# Fitting a minibinder to a PhoU domain protein

Let's start with the surface our binder covers. It belongs to a PhoU domain-containing protein from unclassified Desulfuromonadales, and it is mostly helical, with exposed leucines set among charged side chains and histidines.

Here is the target: MMTTRSVNEQLGLFSGVVANLIIMVEKASSGFNRQQIADLEEMLQYQKIVNDEIILLSGRLDEQLAKDQGLGRDFSLKLESVLAHVQLMAEDIGEMIPVLRKQIQQGIPFSQRGIAQTNELFEGQLEMLRVLADILQTDNEVLKTFLRQEKGPSLCQQCIDFATDHEDRLVEGLCLPHAAPIFLAMLDAVRNMARHGMEVAHLLMLEHRS

And here is our 64-residue starting binder: MDVEIEAFLNFLKEYGIPLEEVKKLVESENPAEELKKLQEKYKGIPLTELRIYVFGGYLRLKSQ

In silico complex, binder last:
Amino acid sequence: MMTTRSVNEQLGLFSGVVANLIIMVEKASSGFNRQQIADLEEMLQYQKIVNDEIILLSGRLDEQLAKDQGLGRDFSLKLESVLAHVQLMAEDIGEMIPVLRKQIQQGIPFSQRGIAQTNELFEGQLEMLRVLADILQTDNEVLKTFLRQEKGPSLCQQCIDFATDHEDRLVEGLCLPHAAPIFLAMLDAVRNMARHGMEVAHLLMLEHRS
Amino acid sequence: MDVEIEAFLNFLKEYGIPLEEVKKLVESENPAEELKKLQEKYKGIPLTELRIYVFGGYLRLKSQ
């Protein structure tokens, strides 16, 4: 049974999952800037919490979907798809753990420019996730449009621009070569996460036909 | 054609899933259980991708 209150409660639970993703990115940023494995171990702990939350929420959505009819069914299908995107965002964020662990454990240096760009990626992730959490709390159409049409594409484009800039540095001999696979993996994780955030915003904007 | 709808249709084509099978699944008594059956039929497709493309793709197509 899909009422405004029921929809807001379920989206609020999804916002709680995104809040834990924000913590994961904060731990990634702290671990990278402090070169501390302990921050990455905390990040892993939050990943386990997120995975458990998603399993529980997915089971509840499956049960609700079996009961729904009409427009209520469309909302439950939407929530199933939104949660699946959030799950993939969590996996994309989690892919940073082994990459950063390798960087720290092997003492792989980043150039000053690589450090700055990596930190810009963390800030871009945090900004996008905060908007997404707000969308899930408020169902605000202006925020959905902003994420879908401005913030998401901007973060994706930033990942593309940083990849191009990095490639230019390799050709010119200005890149620290052992950092390249780590930096490129970070770009891939951020870009994939951003695409899923954009798709969540789009799904939440879909109108259902009467 | 909407890029997301094109991606949905390409997903179906890639795995050989007929659009009518998607409609039948979504309109069934228990779409979540039917989705798990579809996953078993098409081994190697993660359930998350099926939720995104089958459920999400259906909604995008229906909203046109």

The binder lays its fourth helix across this surface, with further contacts from the other helices and connecting loops. Each round mutates the parent, meaning the leading design at that moment. Every structure and verdict comes from computation, with no affinity measured.

## Round 1: Thr48→Ala, Ser63→Ala

With these two mutations, the modelled interface improves. Both sit in helix 4. Thr48 rests against the target's Gln87 and Leu88, and alanine keeps only the leucine. Ser63 grazes the target's loop, whereas Ala63 makes a backbone hydrogen bond to Arg209 there.

Elsewhere, binder Lys36 gains a salt bridge to target Asp62, and binder Arg51 loses a backbone hydrogen bond to target Ser81. Alanine's preference for helices may help, though we can't divide the credit. This becomes the parent.

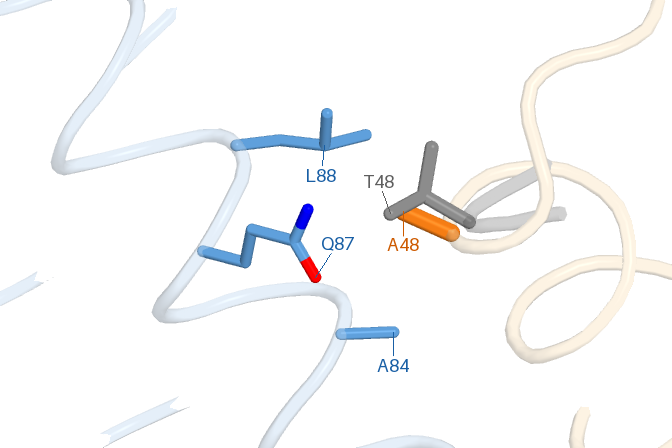
Thr48→Ala near target Ala84, Gln87 and Leu88, with the old side chain gray, the new one orange and target residues blue. Throughout, dashed lines are the polar contacts of just the one model drawn; a bond that most other predictions lack is treated as absent in the text.

## Round 2: Asn30→Asp, Glu40→Lys

This pair is predicted to be harmless, with no gain either. Loop position 30 only brushes target Ala66 with either side chain, and position 40, in helix 3, has no lasting contact. The parent stays.

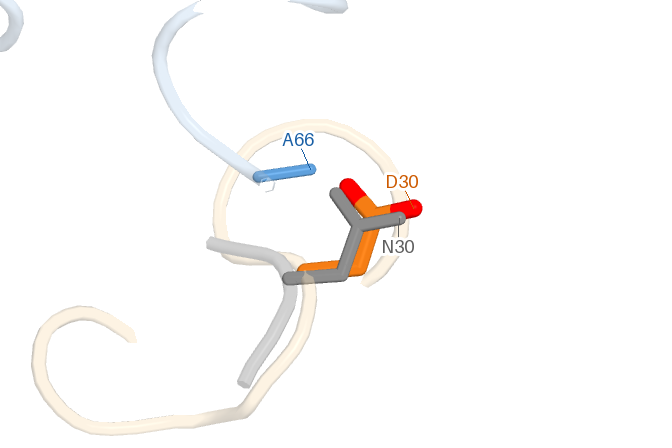
Asn30→Asp beside target Ala66.

## Round 3: Glu29→Lys, Glu33→Lys, Arg60→Asp

The trio comes out ahead in the prediction. In the parent, Arg60 of helix 4 hydrogen-bonds to the backbone of target Glu199 and leans on Leu203. Aspartate trades these for a hydrogen bond to target His202, a natural partner for a carboxylate.

Loop position 29 still skims target Ala66 and Arg73, and position 33, in helix 3, stays clear. Asp60 is thus a plausible contributor, but it isn't tested alone. All three mutations carry forward.

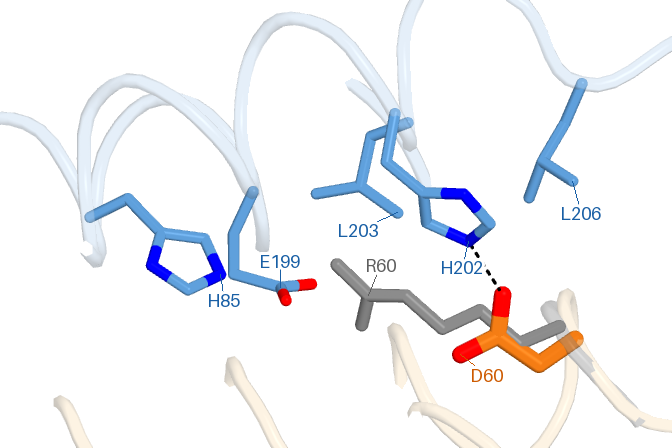
Arg60→Asp near target Glu199, His202 and Leu203.

## Round 4: Glu4→Leu, Val26→Leu, Leu59→Glu

Here the modelled interface deteriorates sharply, and the binder can't be placed reliably. In the parent, Glu4 of helix 1 forms a salt bridge with target Arg148, Val26 of helix 2 touches Leu77, and Leu59 of helix 4 nestles against Asp74, Leu77 and Lys78. Removing that bridge or putting an acid beside Asp74 could each be costly.

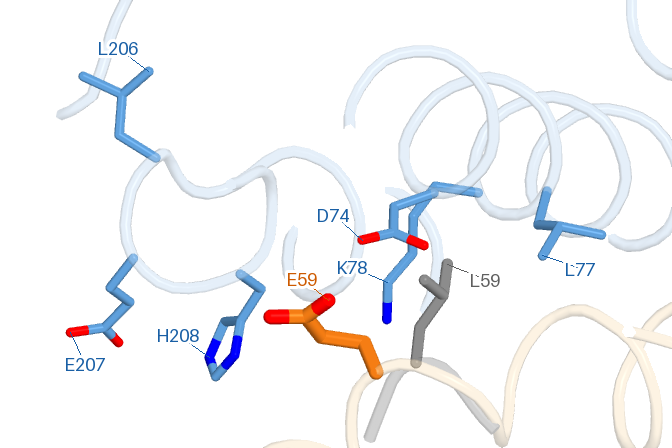
Leu59→Glu near target Asp74, Leu77 and Lys78.

## Round 5: Phe55→Arg, Gly56→Thr, Lys62→Phe

These mutations are predicted to impair binding severely, leaving no trustworthy arrangement. All lie in helix 4. Phe55 normally covers target Leu65, Leu77 and Glu80, Gly56 passes close to Ser81 and Leu203, and Lys62 pairs with Asp74. We put charge on a greasy patch, add bulk and remove a salt bridge, so several causes are possible.

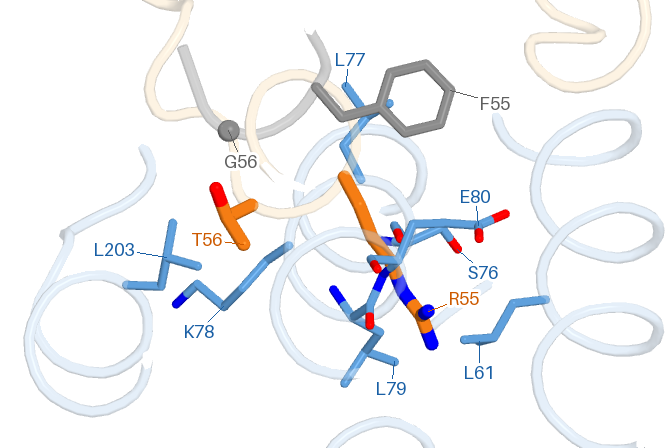
Phe55→Arg and Gly56→Thr, overlaid on the parent's pose, near target Leu77, Glu80 and Leu203.

## Round 6: Asp2→Ser, Arg51→Lys

The prediction puts this variant level with the parent, which we keep. Position 2 stays off the target. In helix 4, Lys51 preserves arginine's hydrogen bond to target Ser58 and its salt bridges to Asp62 and Glu80, suggesting that positive charge is what counts. Contact with target Ala84 passes to binder Ala48, and binder Lys36 loses its bridge.

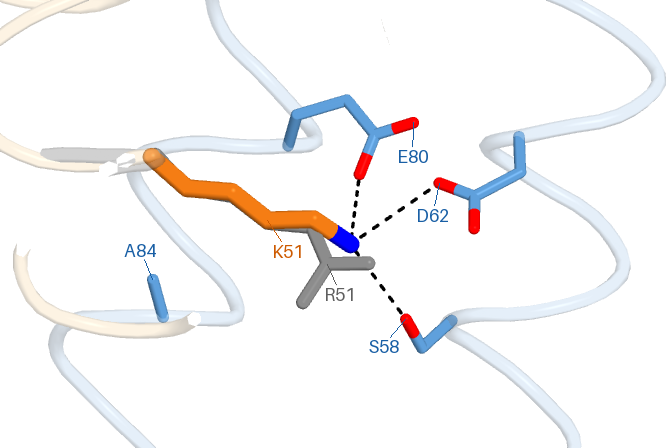
Arg51→Lys among target Ser58, Asp62 and Glu80.

## Round 7: Asn10→Gln, Ala32→Asp

This variant falls far behind in the prediction. Position 10, in helix 1, has no regular partner before or after. Ala32, in helix 3, sits directly against target Asp62, so aspartate brings two negative charges together. Binder Arg51 also slips off target Ala84. Repulsion is the likely explanation, although the mutations aren't separated.

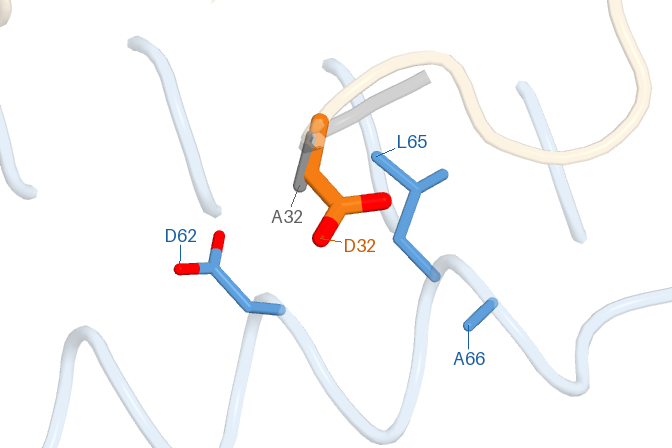
Ala32→Asp facing target Asp62, Leu65 and Ala66.

## Round 8: Val26→Met, Asn30→Asp

Together, these are predicted to be very harmful. Met26 keeps valine's backbone hydrogen bond to target Arg73 and its contact with Leu77, while Asp30 still grazes Ala66. But look along helix 4: binder Tyr58 leaves target Leu77, Asp60 loses its bond to target His202, and Lys62 no longer lies snugly against target Asp74. Binder Ala48 does reach target Ala84.

Since Asp30 is tolerated in round 2, suspicion falls on methionine, whose length may displace that helix.

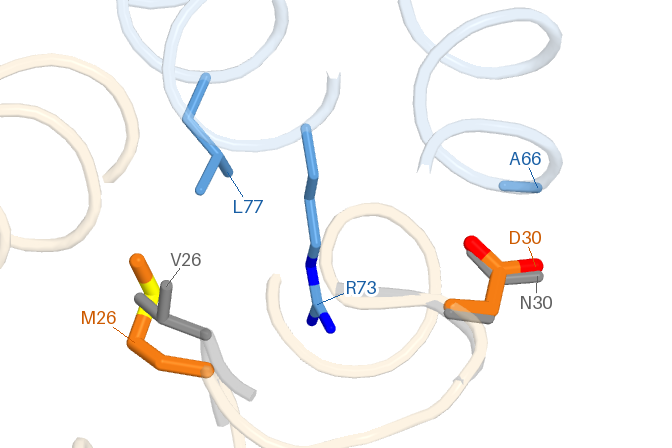
Val26→Met and Asn30→Asp near target Ala66, Arg73 and Leu77.

## Round 9: Val26→Asp, Asn30→Val, Ala48→Leu

The modelled interface deteriorates drastically, with no dependable placement. Aspartate puts charge where valine meets target Leu77, and leucine may crowd the spot where alanine meets target Leu88. Position 30 is peripheral, but we can't exclude it.

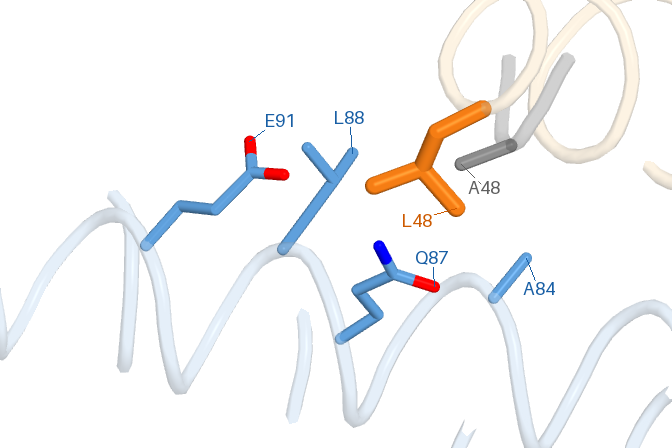
Ala48→Leu near target Ala84, Gln87 and Leu88.

## Round 10: Phe55→Tyr, Leu59→Phe

We get a large predicted impairment of binding, and the docking becomes uncertain. Both parent residues press on target Leu77. An added hydroxyl and a bulkier ring sound conservative, yet this patch may demand a close match in shape.

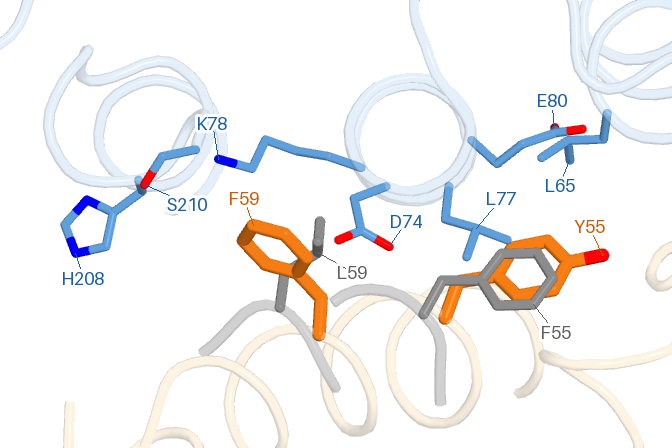
Leu59→Phe and Phe55→Tyr around target Leu65, Leu77 and Lys78.

## Round 11: Lys29→Glu, Asn30→Asp, Arg51→Lys

The modelled interface is essentially unchanged in quality, so the parent stands. Both loop positions remain at the fringe, and Lys51 keeps arginine's polar partners. Again binder Ala48 takes over target Ala84, and binder Lys36 loses its bridge. Reverting position 29 at no evident cost suggests it contributes little in round 3.

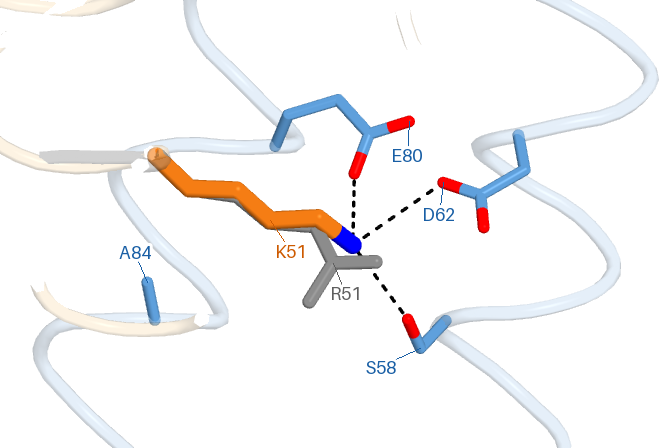
Arg51→Lys near target Ser58, Asp62, Glu80 and Ala84.

## Round 12: Asn30→Asp, Arg51→Lys

These two are predicted to be harmless but no help, and we don't keep them. Asp30 settles against target Ala66, while Lys51 and its surroundings behave as before. This differs from round 11 only at position 29, so either charge seems acceptable there.

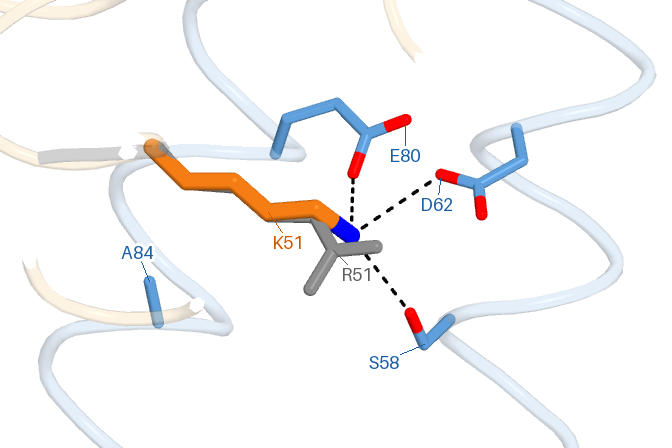
Arg51→Lys between target Asp62 and Glu80.

## Round 13: Glu4→Val, Asn30→Pro, Lys62→Pro

This set lands well behind in the prediction, without a credible binding geometry. It removes the binder's salt bridges to target Arg148 and Asp74. Proline may also distort the loop at position 30 and break the end of helix 4.

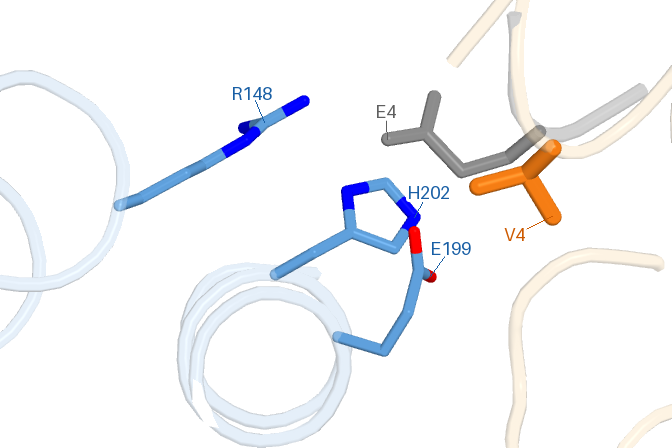
Glu4→Val, overlaid on the parent's pose, near target Arg148, Glu199 and His202.

## Round 14: Ala32→Ile, Phe55→Ile

Binding is predicted to be badly impaired, and the binder's position is unresolved. Isoleucine may be too big against target Asp62 at position 32, yet too short at position 55 to span target Leu65 and Leu77. Being hydrophobic apparently isn't enough.

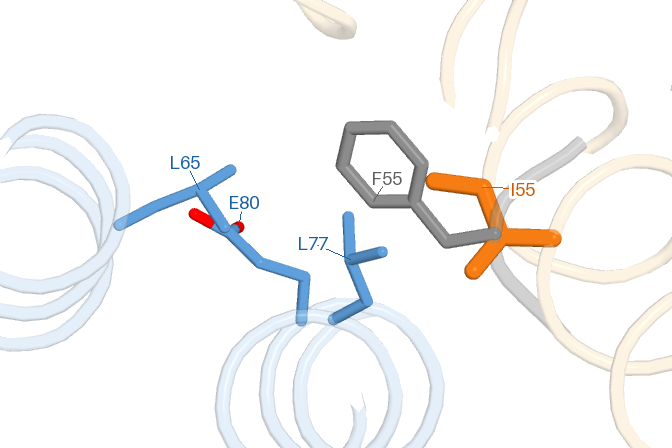
Phe55→Ile near target Leu65, Leu77 and Glu80.

## Round 15: Glu4→Lys, Ala32→Ser, Leu59→Val

The combination is predicted to be highly harmful, and no convincing complex emerges. Lysine could relieve Glu4's awkward proximity to target Glu199, but it replaces attraction to Arg148 with likely repulsion. Serine adds a hydroxyl beside target Asp62, and valine shortens the reach toward Leu77. Their shares are unknown.

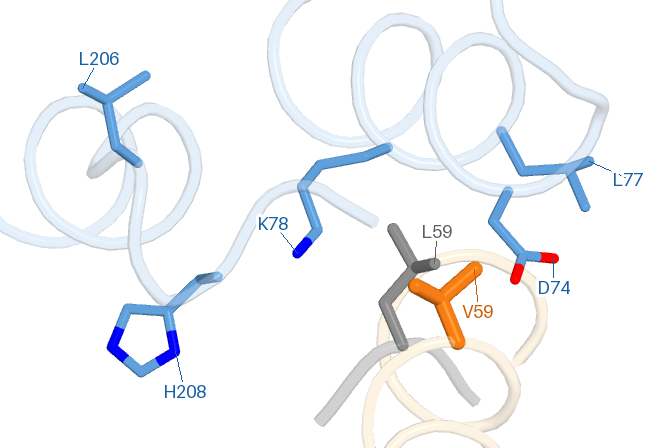
Leu59→Val facing target Asp74, Leu77 and Lys78.

## Round 16: Glu49→Leu, Ile52→Lys

With these helix 4 mutations, the modelled interface deteriorates greatly. Position 49 only skims target Leu88 either way. Ile52 lies against target Ala84, His85 and Leu88; lysine loses Ala84, but reaches His196 and makes a backbone hydrogen bond to Ser81.

Binder Ala48 gains target Gln87, while binder Lys36 loses its bridge and Arg51 leaves target Ala84. The new contacts probably can't pay for burying a charge on a largely nonpolar patch.

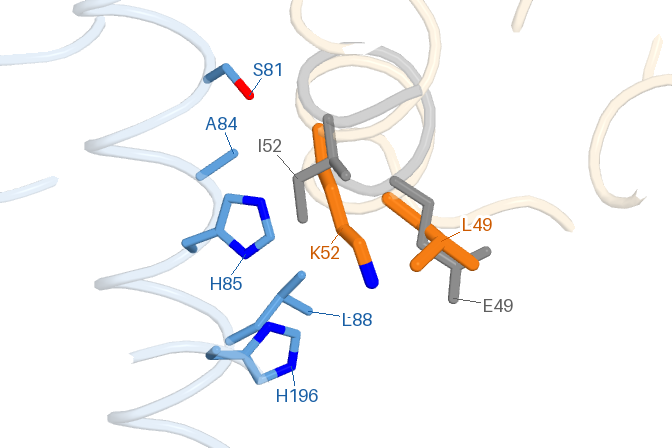
Ile52→Lys and Glu49→Leu near target Ala84, His85, Leu88 and His196.

## Round 17: Phe55→Ala, Leu59→Ile

The pair trails far behind in the prediction, with no reliable fit. Alanine removes the ring covering target Leu65 and Leu77, probably leaving a gap, and isoleucine reshapes the neighbouring contact.

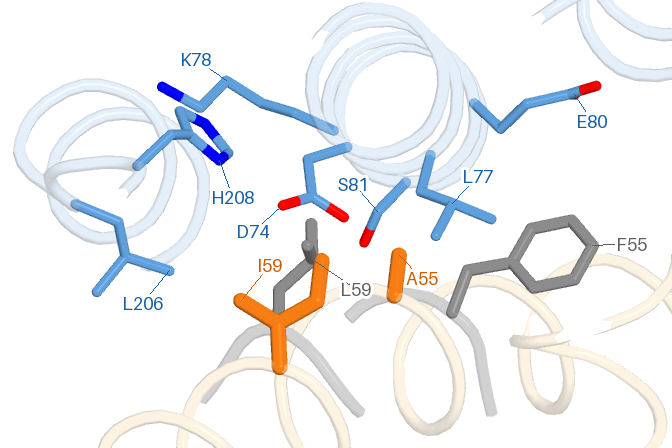
Leu59→Ile and Phe55→Ala, overlaid on the parent's pose, near target Leu77, Lys78 and Glu80.

## Round 18: Gln39→Phe, Phe55→Tyr, Leu59→Glu

These are predicted to impair binding heavily, and the placement is again doubtful. Gln39, in helix 3, has no persistent target contact. The likelier trouble is making both partners of target Leu77 more polar, with an acid beside target Asp74.

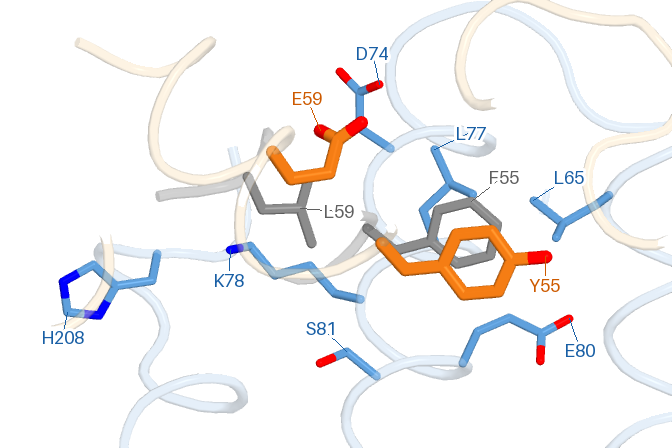
Phe55→Tyr and Leu59→Glu near target Leu65, Asp74 and Leu77.

## The final design and what the target wants

Our best design is the one from round 3: MDVEIEAFLNFLKEYGIPLEEVKKLVESKNPAKELKKLQEKYKGIPLAELRIYVFGGYLDLKAQ

It carries Glu29→Lys, Glu33→Lys, Thr48→Ala, Arg60→Asp and Ser63→Ala, and it comes out ahead of the start, with a confidently predicted interface.

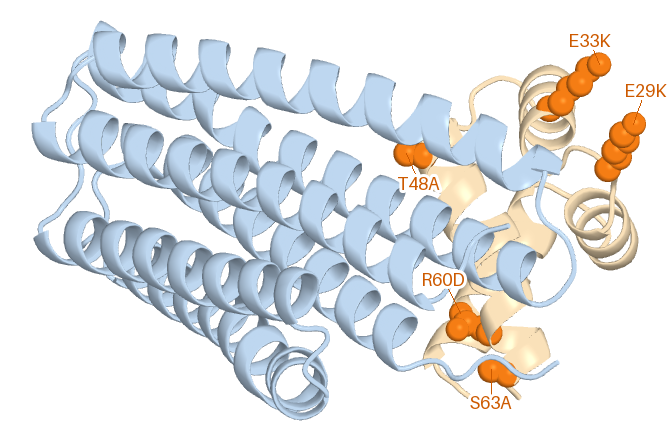
The whole final complex, with the target pale blue, the binder pale orange and side chains that differ from the start as orange spheres.

So what do the predictions favor? First, a well-fitted hydrophobic core: binder Phe55, Leu59 and Val26 around target Leu77, and binder Ile52 and a small Ala48 against target Leu88. Second, matched polar partners around it: arginine or lysine at binder position 51 for target Asp62 and Glu80, binder Glu4 for target Arg148, binder Lys62 for target Asp74, and binder Asp60 for target His202. Binder positions 2, 29, 30 and 40 tolerate the polar swaps tried.

The predictions argue against charge in the core, reshaping its side chains, and replacing binder Ala32, particularly with an acid facing target Asp62. Because the mutations come in groups, these patterns are firmer than the verdict on any single residue.